# Mutating a minibinder against an anti-anti-sigma factor

The starting design is a helical minibinder of 66 residues. Its second and third helices rest against an anti-anti-sigma factor from Actinoplanes, covering a target helix, a strand and nearby loops.

Target sequence: MASPSSPRTDSGGPARPASAAVRLRPLEITVLRHPLGVRLRGEVDLATVPRLEPVLELLLDAPGDVVVDLGGVTFLDVGGGRALARTALLLRPTGRQVHLRAASPFVCRVLFLLGWADLFVLPEPA

Starting binder: MRRAIERELAEMVRLAERFPGDPFIERILARAERRSRYSSGSDEEIEELARFLARAHRILRQYAAQ

This is the structural model for those sequences.
């Protein structure tokens, strides 16, 4: 059974067995200091959201707006969009906003299709 | 398990002392202290607290390194 492929430089093979595959973590989460926020790299979906939501919860505890840098996000599904939307909704009663940074056209389209784009401060078009 | 929780909280406190006035660090520490104070002590709640503290401590170390 061949190992699943990974785009990382040291991956051993092209594919991971479907029945027992344990993948390396496909989402990297970095908390940013100035300004406060998170940078996400990889896939934000049902499988990775459980690792993201506790970090977003910590950001709720601090004052001020929150940045979410999506420049490294290669995939976003309804679970990922919901986690971000929930954060924005929880911040809104205190006048705090979530600013999306570097979202790809794909990510923006997903948020619009889900009906949540208006919850965020979106990057200005060039 | 309880001793590991207390050790991790103490390390977070020492880290916070290096950055007085940082509102993110202050609030994370306050939350960690509050959750530690009000845990019911069930095995499940202690495990959840330990997971929270490990995550918070890792975040603070990365945050402080910036």
């Amino acid at each position: 059974m061949a190992s699943p492929s990974s785009p990382r430089t040291d991956s051993g093979g092209p594919a991971r067995p479907a029945s027992a595959a344990v993948r390396l973590r496909p989402l990297e989460i970095t908390v940013l200091r100035h300004p406060l926020g998170v940078r996400l790299r990889g896939e934000v979906d049902l499988a990775t959201v459980p690792r993201l939501e506790p970090v977003l919860e910590l950001l709720l505890d601090a004052p001020g707006d929150v940045v979410v840098d999506l420049g490294g996000v290669t995939f976003l599904d309804v679970g990922g969009g919901r986690a971000l939307a929930r954060t924005a909704l929880l911040l809104r009663p205190t006048g705090r906003q979530v600013h999306l940074r570097a979202a790809s056209p794909f990510v923006c389209r997903v948020l619009f299709l889900l009906g949540w784009a208006d919850l965020f401060v979106l990057p200005e078009p060039a | 398990m309880r001793r590991a929780i207390e050790r991790e909280l103490a390390e977070m406190v020492r880290l916070a002392e290096r950055f007085p006035g940082d509102p993110f660090i202050e609030r994370i520490l306050a939350r960690a202290e509050r959750r530690s104070r009000y845990s019911s002590g069930s095995d499940e709640e202690i495990e959840e607290l330990a997971r929270f503290l490990a995550r918070a401590h890792r975040i603070l170390r990365q945050y402080a390194a910036q």

The binder's Phe24, Ile28, Phe52 and Ile59 meet a hydrophobic patch that includes the target's Val31, Val55 and Leu58. Alongside, the binder's Arg27 and Arg31 engage the target's Asp61.

All structures and effects here are predictions from a model, with no experimental test behind them. Each variant mutates the reference, the best binder so far, and is compared with it.

## Proline 23 to tryptophan, glutamine 66 to aspartate

Pro23 touches the target's Pro63, and Gln66 hydrogen-bonds to the target backbone at Val31 and Arg33. In this model, the pair appears to leave the binder worse at binding. No reliable pose emerges, and either the added bulk or the lost amide could be responsible.

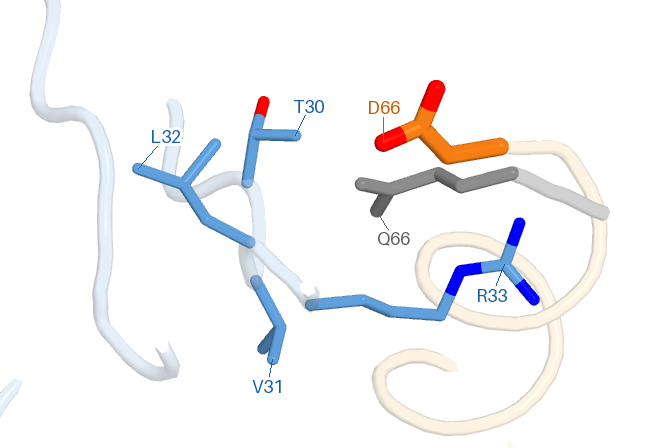
Glutamine 66 to aspartate near the target's Val31 and Arg33, with the old side chain gray, the new one orange and target residues blue. Only one of the repeated predictions is pictured each time, with dashes for its possible hydrogen bonds; the text follows the consensus of the predictions, so the two can differ.

## Arginine 55 to tyrosine

Arg55 rests on the target's Pro54. With tyrosine here, predicted binding is diminished. The binder's placement becomes uncertain, perhaps because a rigid ring fits less easily than a flexible chain.

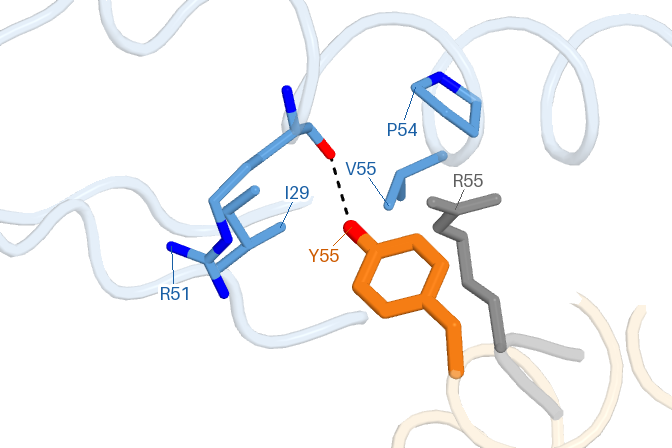
Arginine 55 to tyrosine near the target's Pro54 and Val55.

## Proline 23 to glutamate, tyrosine 63 to arginine

Pro23 meets the target's Pro63, while Tyr63 covers the target's Val31, Leu32 and Arg33. The mutant complex is likely looser than the reference, and its geometry is unresolved. Arginine might repel the target's Arg33, but the glutamate could also contribute.

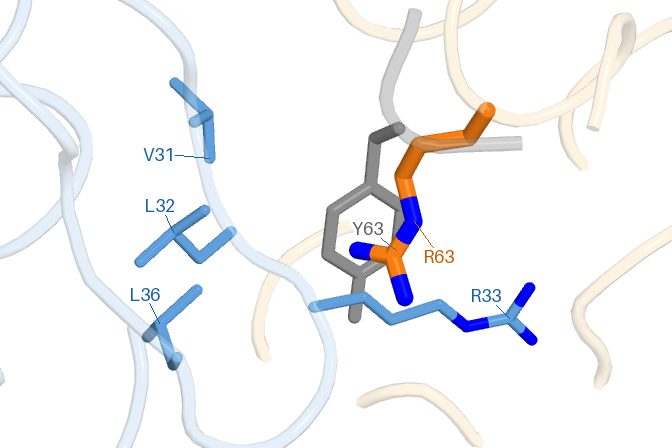
Tyrosine 63 to arginine, overlaid on the reference pose, near the target's Val31, Leu32 and Arg33.

## Arginine 55 to histidine, isoleucine 59 to lysine

Arg55 contacts the target's Pro54, and Ile59 its Val31 and Val55. If we introduce both mutations, we expect looser binding. The model finds no convincing arrangement. Burying lysine's charge among valines is a plausible cost, though histidine's share is unknown.

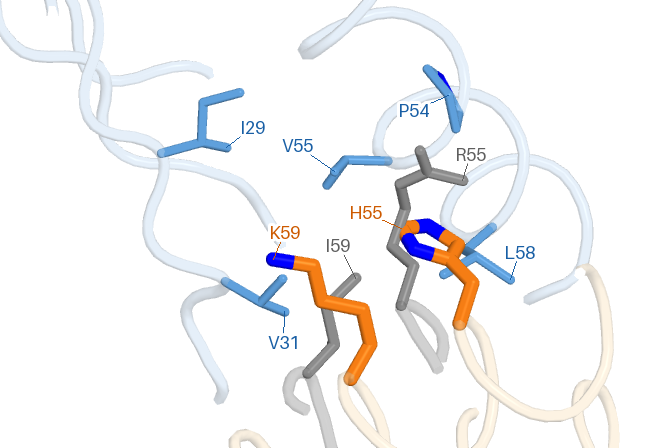
Arginine 55 to histidine and isoleucine 59 to lysine near the target's Val31, Pro54 and Val55.

## Arginine 55 to threonine

This mutation shortens the side chain lying on the target's Pro54. It is predicted to roughly preserve affinity. Thr55 makes no lasting target contact, and Gln66 loses its hydrogen bond to the target's Arg33 backbone. The arginine seems dispensable, but the reference stays unchanged.

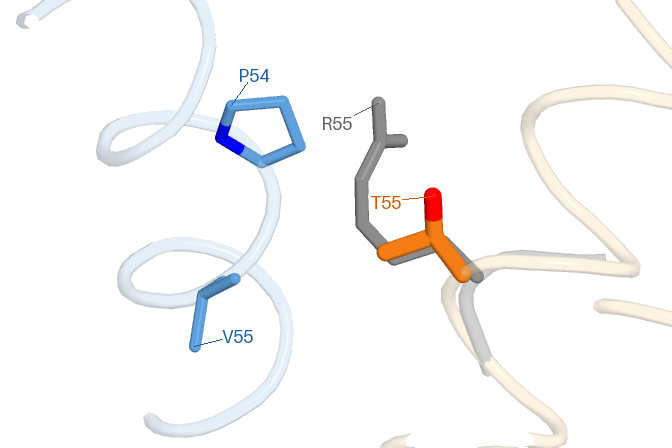
Arginine 55 to threonine beside the target's Pro54 and Val55.

## Arginine 27 to tryptophan, isoleucine 59 to phenylalanine

Arg27 hydrogen-bonds to the target's Asp61 backbone and lies along its Ala62 and Pro63. Ile59 sits on the target's Val31 and Val55. In the model, this pair appears to weaken binding, leaving no dependable pose. Either ring could crowd the interface.

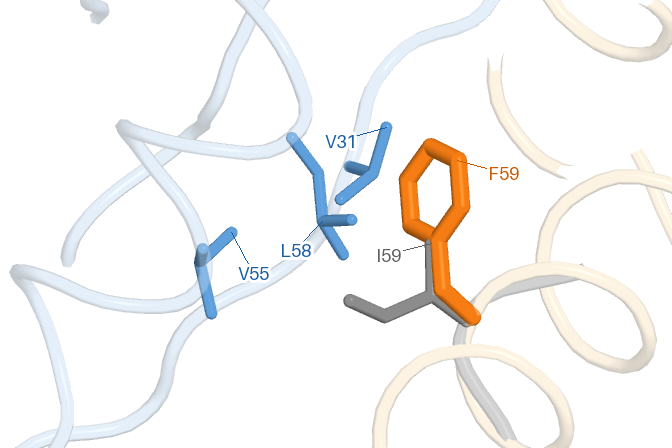
Isoleucine 59 to phenylalanine, overlaid on the reference pose, near the target's Val31, Val55 and Leu58.

## Proline 23 to isoleucine

Pro23 leans on the target's Pro63. With isoleucine, computed binding is about the same. Ile23 keeps the contact, suggesting that another modest nonpolar side chain serves equally well. The reference retains proline.

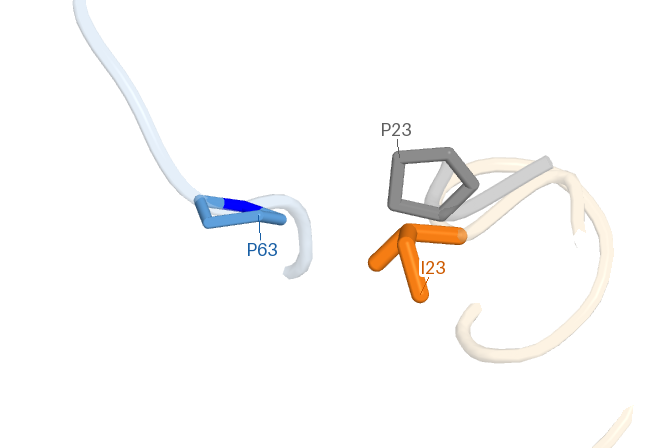
Proline 23 to isoleucine beside the target's Pro63.

## Alanine 64 to tyrosine

Ala64 only grazes the target's Arg33. The complex bearing tyrosine is likely looser than the reference. The binder has no well-defined position, possibly because there is little room for a ring.

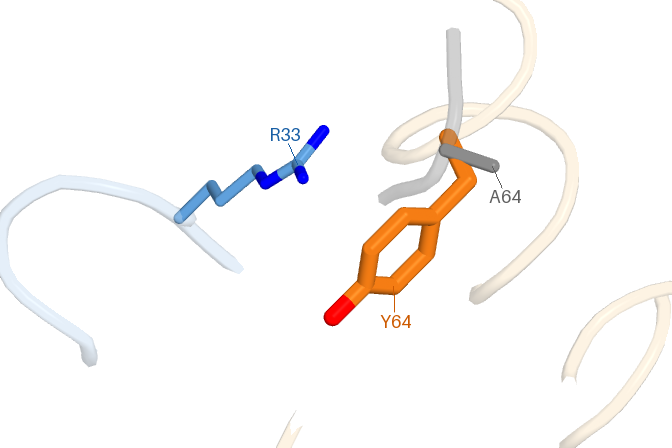
Alanine 64 to tyrosine, overlaid on the reference pose, near the target's Arg33.

## Alanine 64 to leucine

The same alanine, at the fringe of the target's Arg33, now becomes aliphatic leucine. We expect looser binding from this change, and the pose is again uncertain. Both results suggest a preference for a small residue, though so faint a contact explains little.

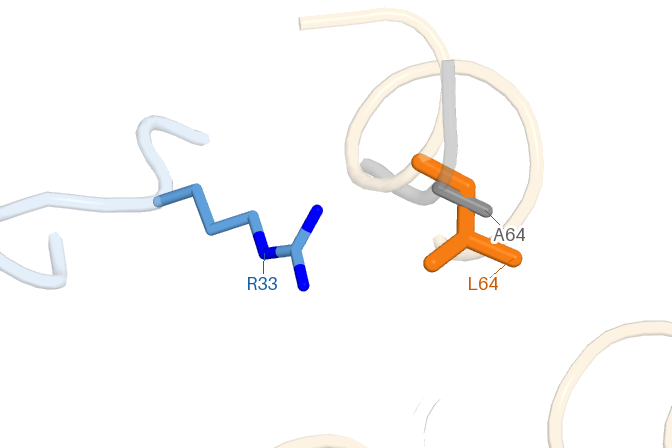
Alanine 64 to leucine near the target's Arg33.

## Arginine 31 to glutamate

The binder's Arg31 forms a salt bridge with the target's Asp61. Glutamate is predicted to reduce affinity. No trustworthy complex results, probably because attraction gives way to repulsion beside the target's acidic Glu57 and Asp61.

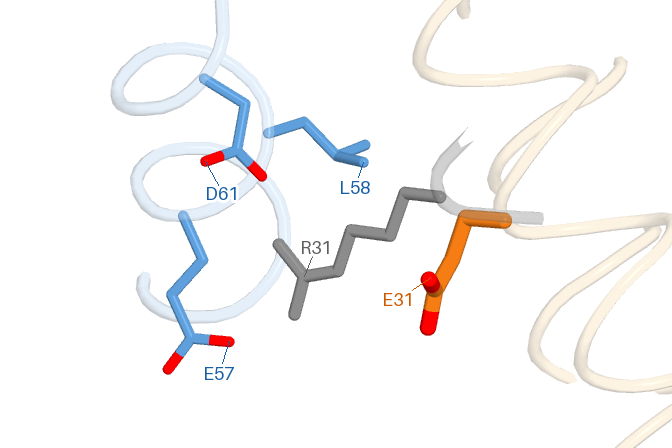
Arginine 31 to glutamate near the target's Glu57 and Asp61.

## Isoleucine 59 to valine

Ile59 nestles against the target's Val31 and Val55. In this model, valine appears to leave the binder far better at binding. Val59 keeps both contacts and adds the target's Leu58. The binder's Ile28, Gln62 and Tyr63 newly reach the target's Asp61, Val31 and Leu36, respectively. Meanwhile, Phe24 leaves the target's Val31, and Gln66 loses its bond to the Arg33 backbone.

Removing one methylene group may let the helices settle more snugly. This variant becomes the reference, so the following variants carry Val59.

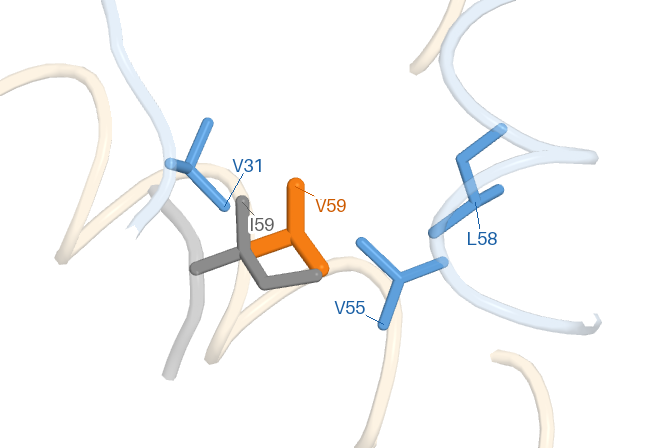
Isoleucine 59 to valine among the target's Val31, Val55 and Leu58.

## Phenylalanine 24 to leucine, glutamine 62 to glutamate

Phe24 now sits among the target's Leu36, Leu58, Leu59 and Ala62, and Gln62 touches the target's Val31. Predicted binding for the double mutant is greatly diminished, with no settled pose. Leucine may underfill the patch, or glutamate may bring charge too near it.

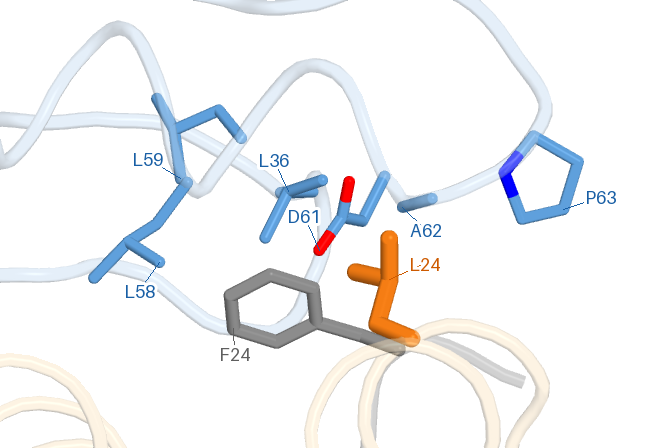
Phenylalanine 24 to leucine, overlaid on the reference pose, near the target's Leu36, Leu58 and Leu59.

## Phenylalanine 19 to glutamine, phenylalanine 24 to glutamine

Phe19 lies against the target's Arg33, and Phe24 against its leucine cluster. The mutant complex is likely much looser, and the model cannot place the binder reliably. Polar amides probably replace this hydrophobic packing poorly, though the two effects cannot be separated.

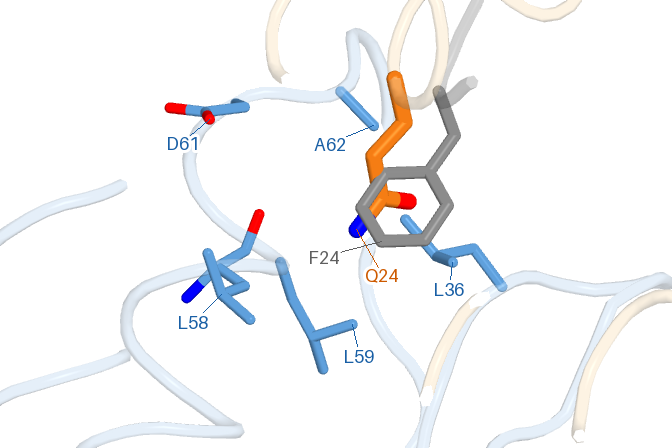
Phenylalanine 24 to glutamine, overlaid on the reference pose, near the target's Leu36, Leu58 and Leu59.

## Phenylalanine 19 to leucine, arginine 31 to leucine

Phe19 contacts the target's Arg33, and in this reference Arg31 bridges to both Glu57 and Asp61 of the target. If we introduce both leucines, we expect much looser binding. The docking is uncertain. Leucine cannot form salt bridges, but losing the ring may matter too.

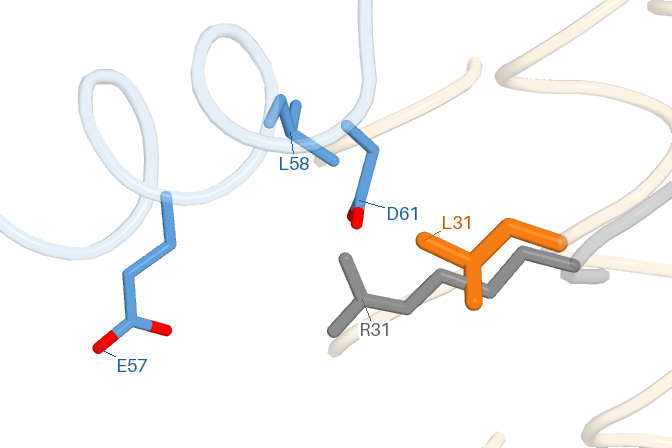
Arginine 31 to leucine near the target's Glu57 and Asp61.

## Glutamine 62 to phenylalanine

Gln62 rests on Val31 in the target's strand. Phenylalanine is predicted to reduce affinity sharply, and no clear binding mode remains. The ring may be too bulky, and it cannot hydrogen-bond to the strand as an amide can.

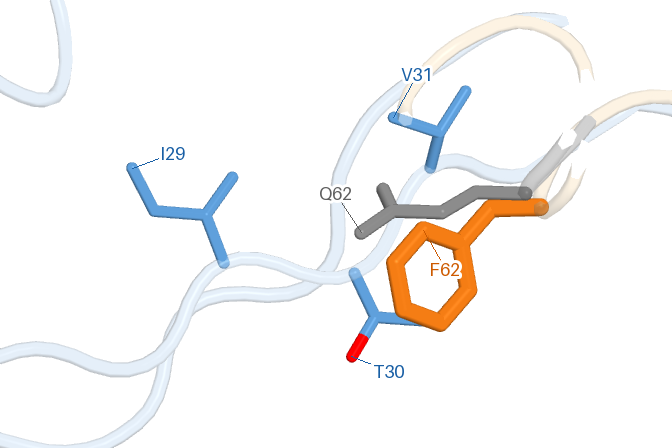
Glutamine 62 to phenylalanine near the target's Ile29, Thr30 and Val31.

## Arginine 27 to tyrosine

Arg27 hydrogen-bonds to the target's Asp61 backbone and touches its Pro63. In the model, tyrosine appears to leave the binder far worse at binding. Tyr27 lies along the target's Asp61, Ala62 and Pro63 without that hydrogen bond, and Phe24 loses the target's Leu58. Packing apparently cannot replace arginine's polar interaction.

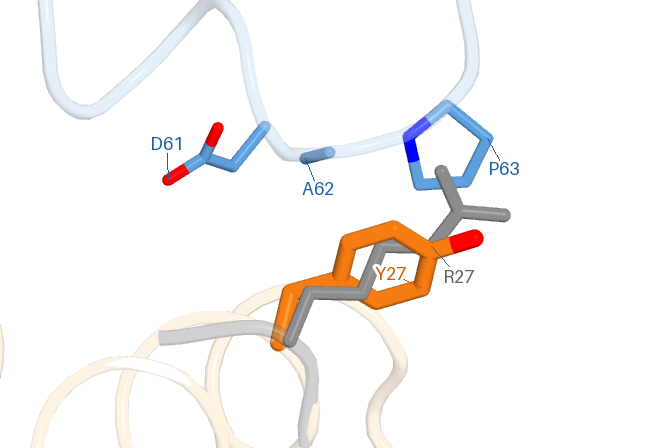
Arginine 27 to tyrosine beside the target's Asp61, Ala62 and Pro63.

## Arginine 31 to histidine

Arg31 pairs with the target's Glu57 and Asp61. With histidine, computed binding is strongly diminished. His31 hydrogen-bonds to Asp61, but the salt bridges disappear. Histidine is shorter and mostly neutral, so, like the glutamate and leucine variants, it suggests a need for reach and positive charge.

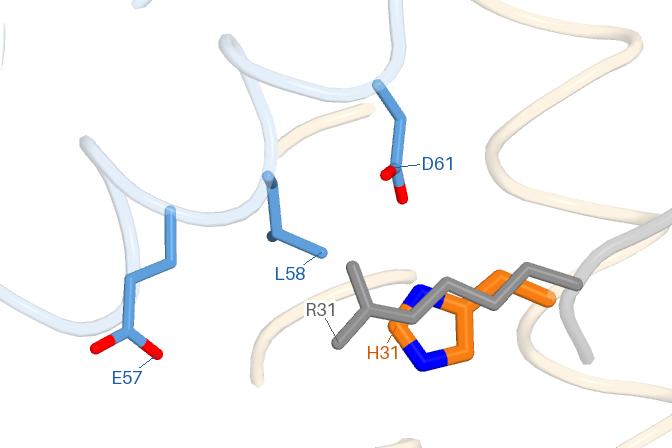
Arginine 31 to histidine near the target's Glu57 and Asp61.

## Isoleucine 28 to tryptophan, phenylalanine 52 to methionine

Ile28 and Phe52 both press on the target's Leu58, and Ile28 also meets its Asp61. The mutant complex is likely far looser, with no credible pose. Tryptophan may overfill the space, or methionine may give less support than the ring.

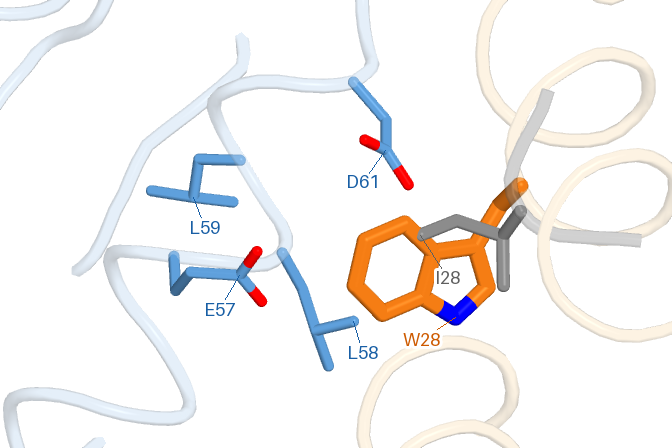
Isoleucine 28 to tryptophan, overlaid on the reference pose, near the target's Leu58 and Asp61.

## Glutamate 8 to histidine, arginine 55 to threonine

Glu8, in the binder's first helix, has no persistent target contact, while Arg55 touches the target's Pro54. If we introduce both mutations, we expect tighter binding. His8 also lacks a stable contact, Thr55 rests on Pro54, and the binder's Ala56 gains the target's Leu58.

The shorter threonine may allow a closer approach. However, it was neutral alone in the starting design, so the gain could depend on Val59 or His8. Both mutations are kept.

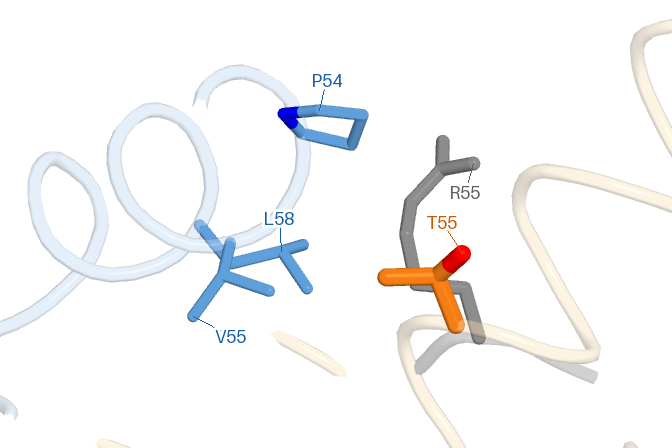
Arginine 55 to threonine near the target's Pro54, Val55 and Leu58.

## What this target wants from a binder

The best design overall carries His8, Thr55 and Val59. It is predicted to bind far better than the start, with a confidently modelled interface.

Final binder: MRRAIERHLAEMVRLAERFPGDPFIERILARAERRSRYSSGSDEEIEELARFLATAHRVLRQYAAQ

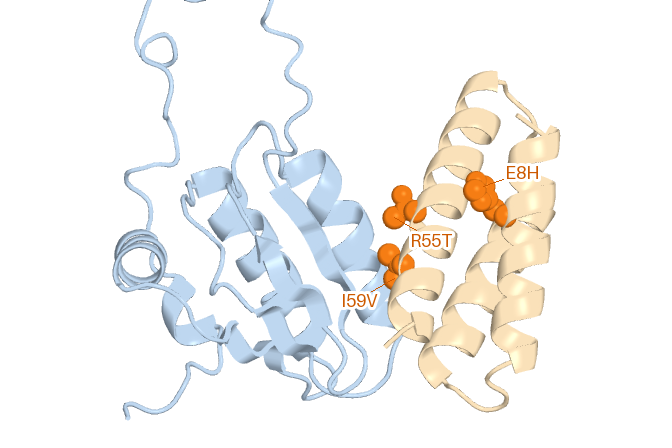
The final complex, with the target pale blue, the binder pale orange and side chains that differ from the start as orange spheres.

The predictions favor a closely fitted hydrophobic center around the target's Val31, Val55 and Leu58. The clearest preference is for valine over isoleucine at binder position 59. Phe24, Ile28 and Phe52 complete this center, although they were only changed in paired mutations.

At the target's acidic Glu57 and Asp61, the predictions favor long, positive side chains: Arg31 for salt bridges and Arg27 for a backbone hydrogen bond. Along the target's Val31 and Arg33, they support keeping the binder's Phe19 and Tyr63 for packing, and Gln62 and Gln66 for backbone hydrogen bonds. Position 23 tolerates isoleucine, and position 55 accepts threonine.

The models argue against aromatic rings at binder positions 27, 55 and 62, larger residues at 64, and loss of the positive charge at 31. More tentatively, they also disfavor charged or polar side chains in the hydrophobic center.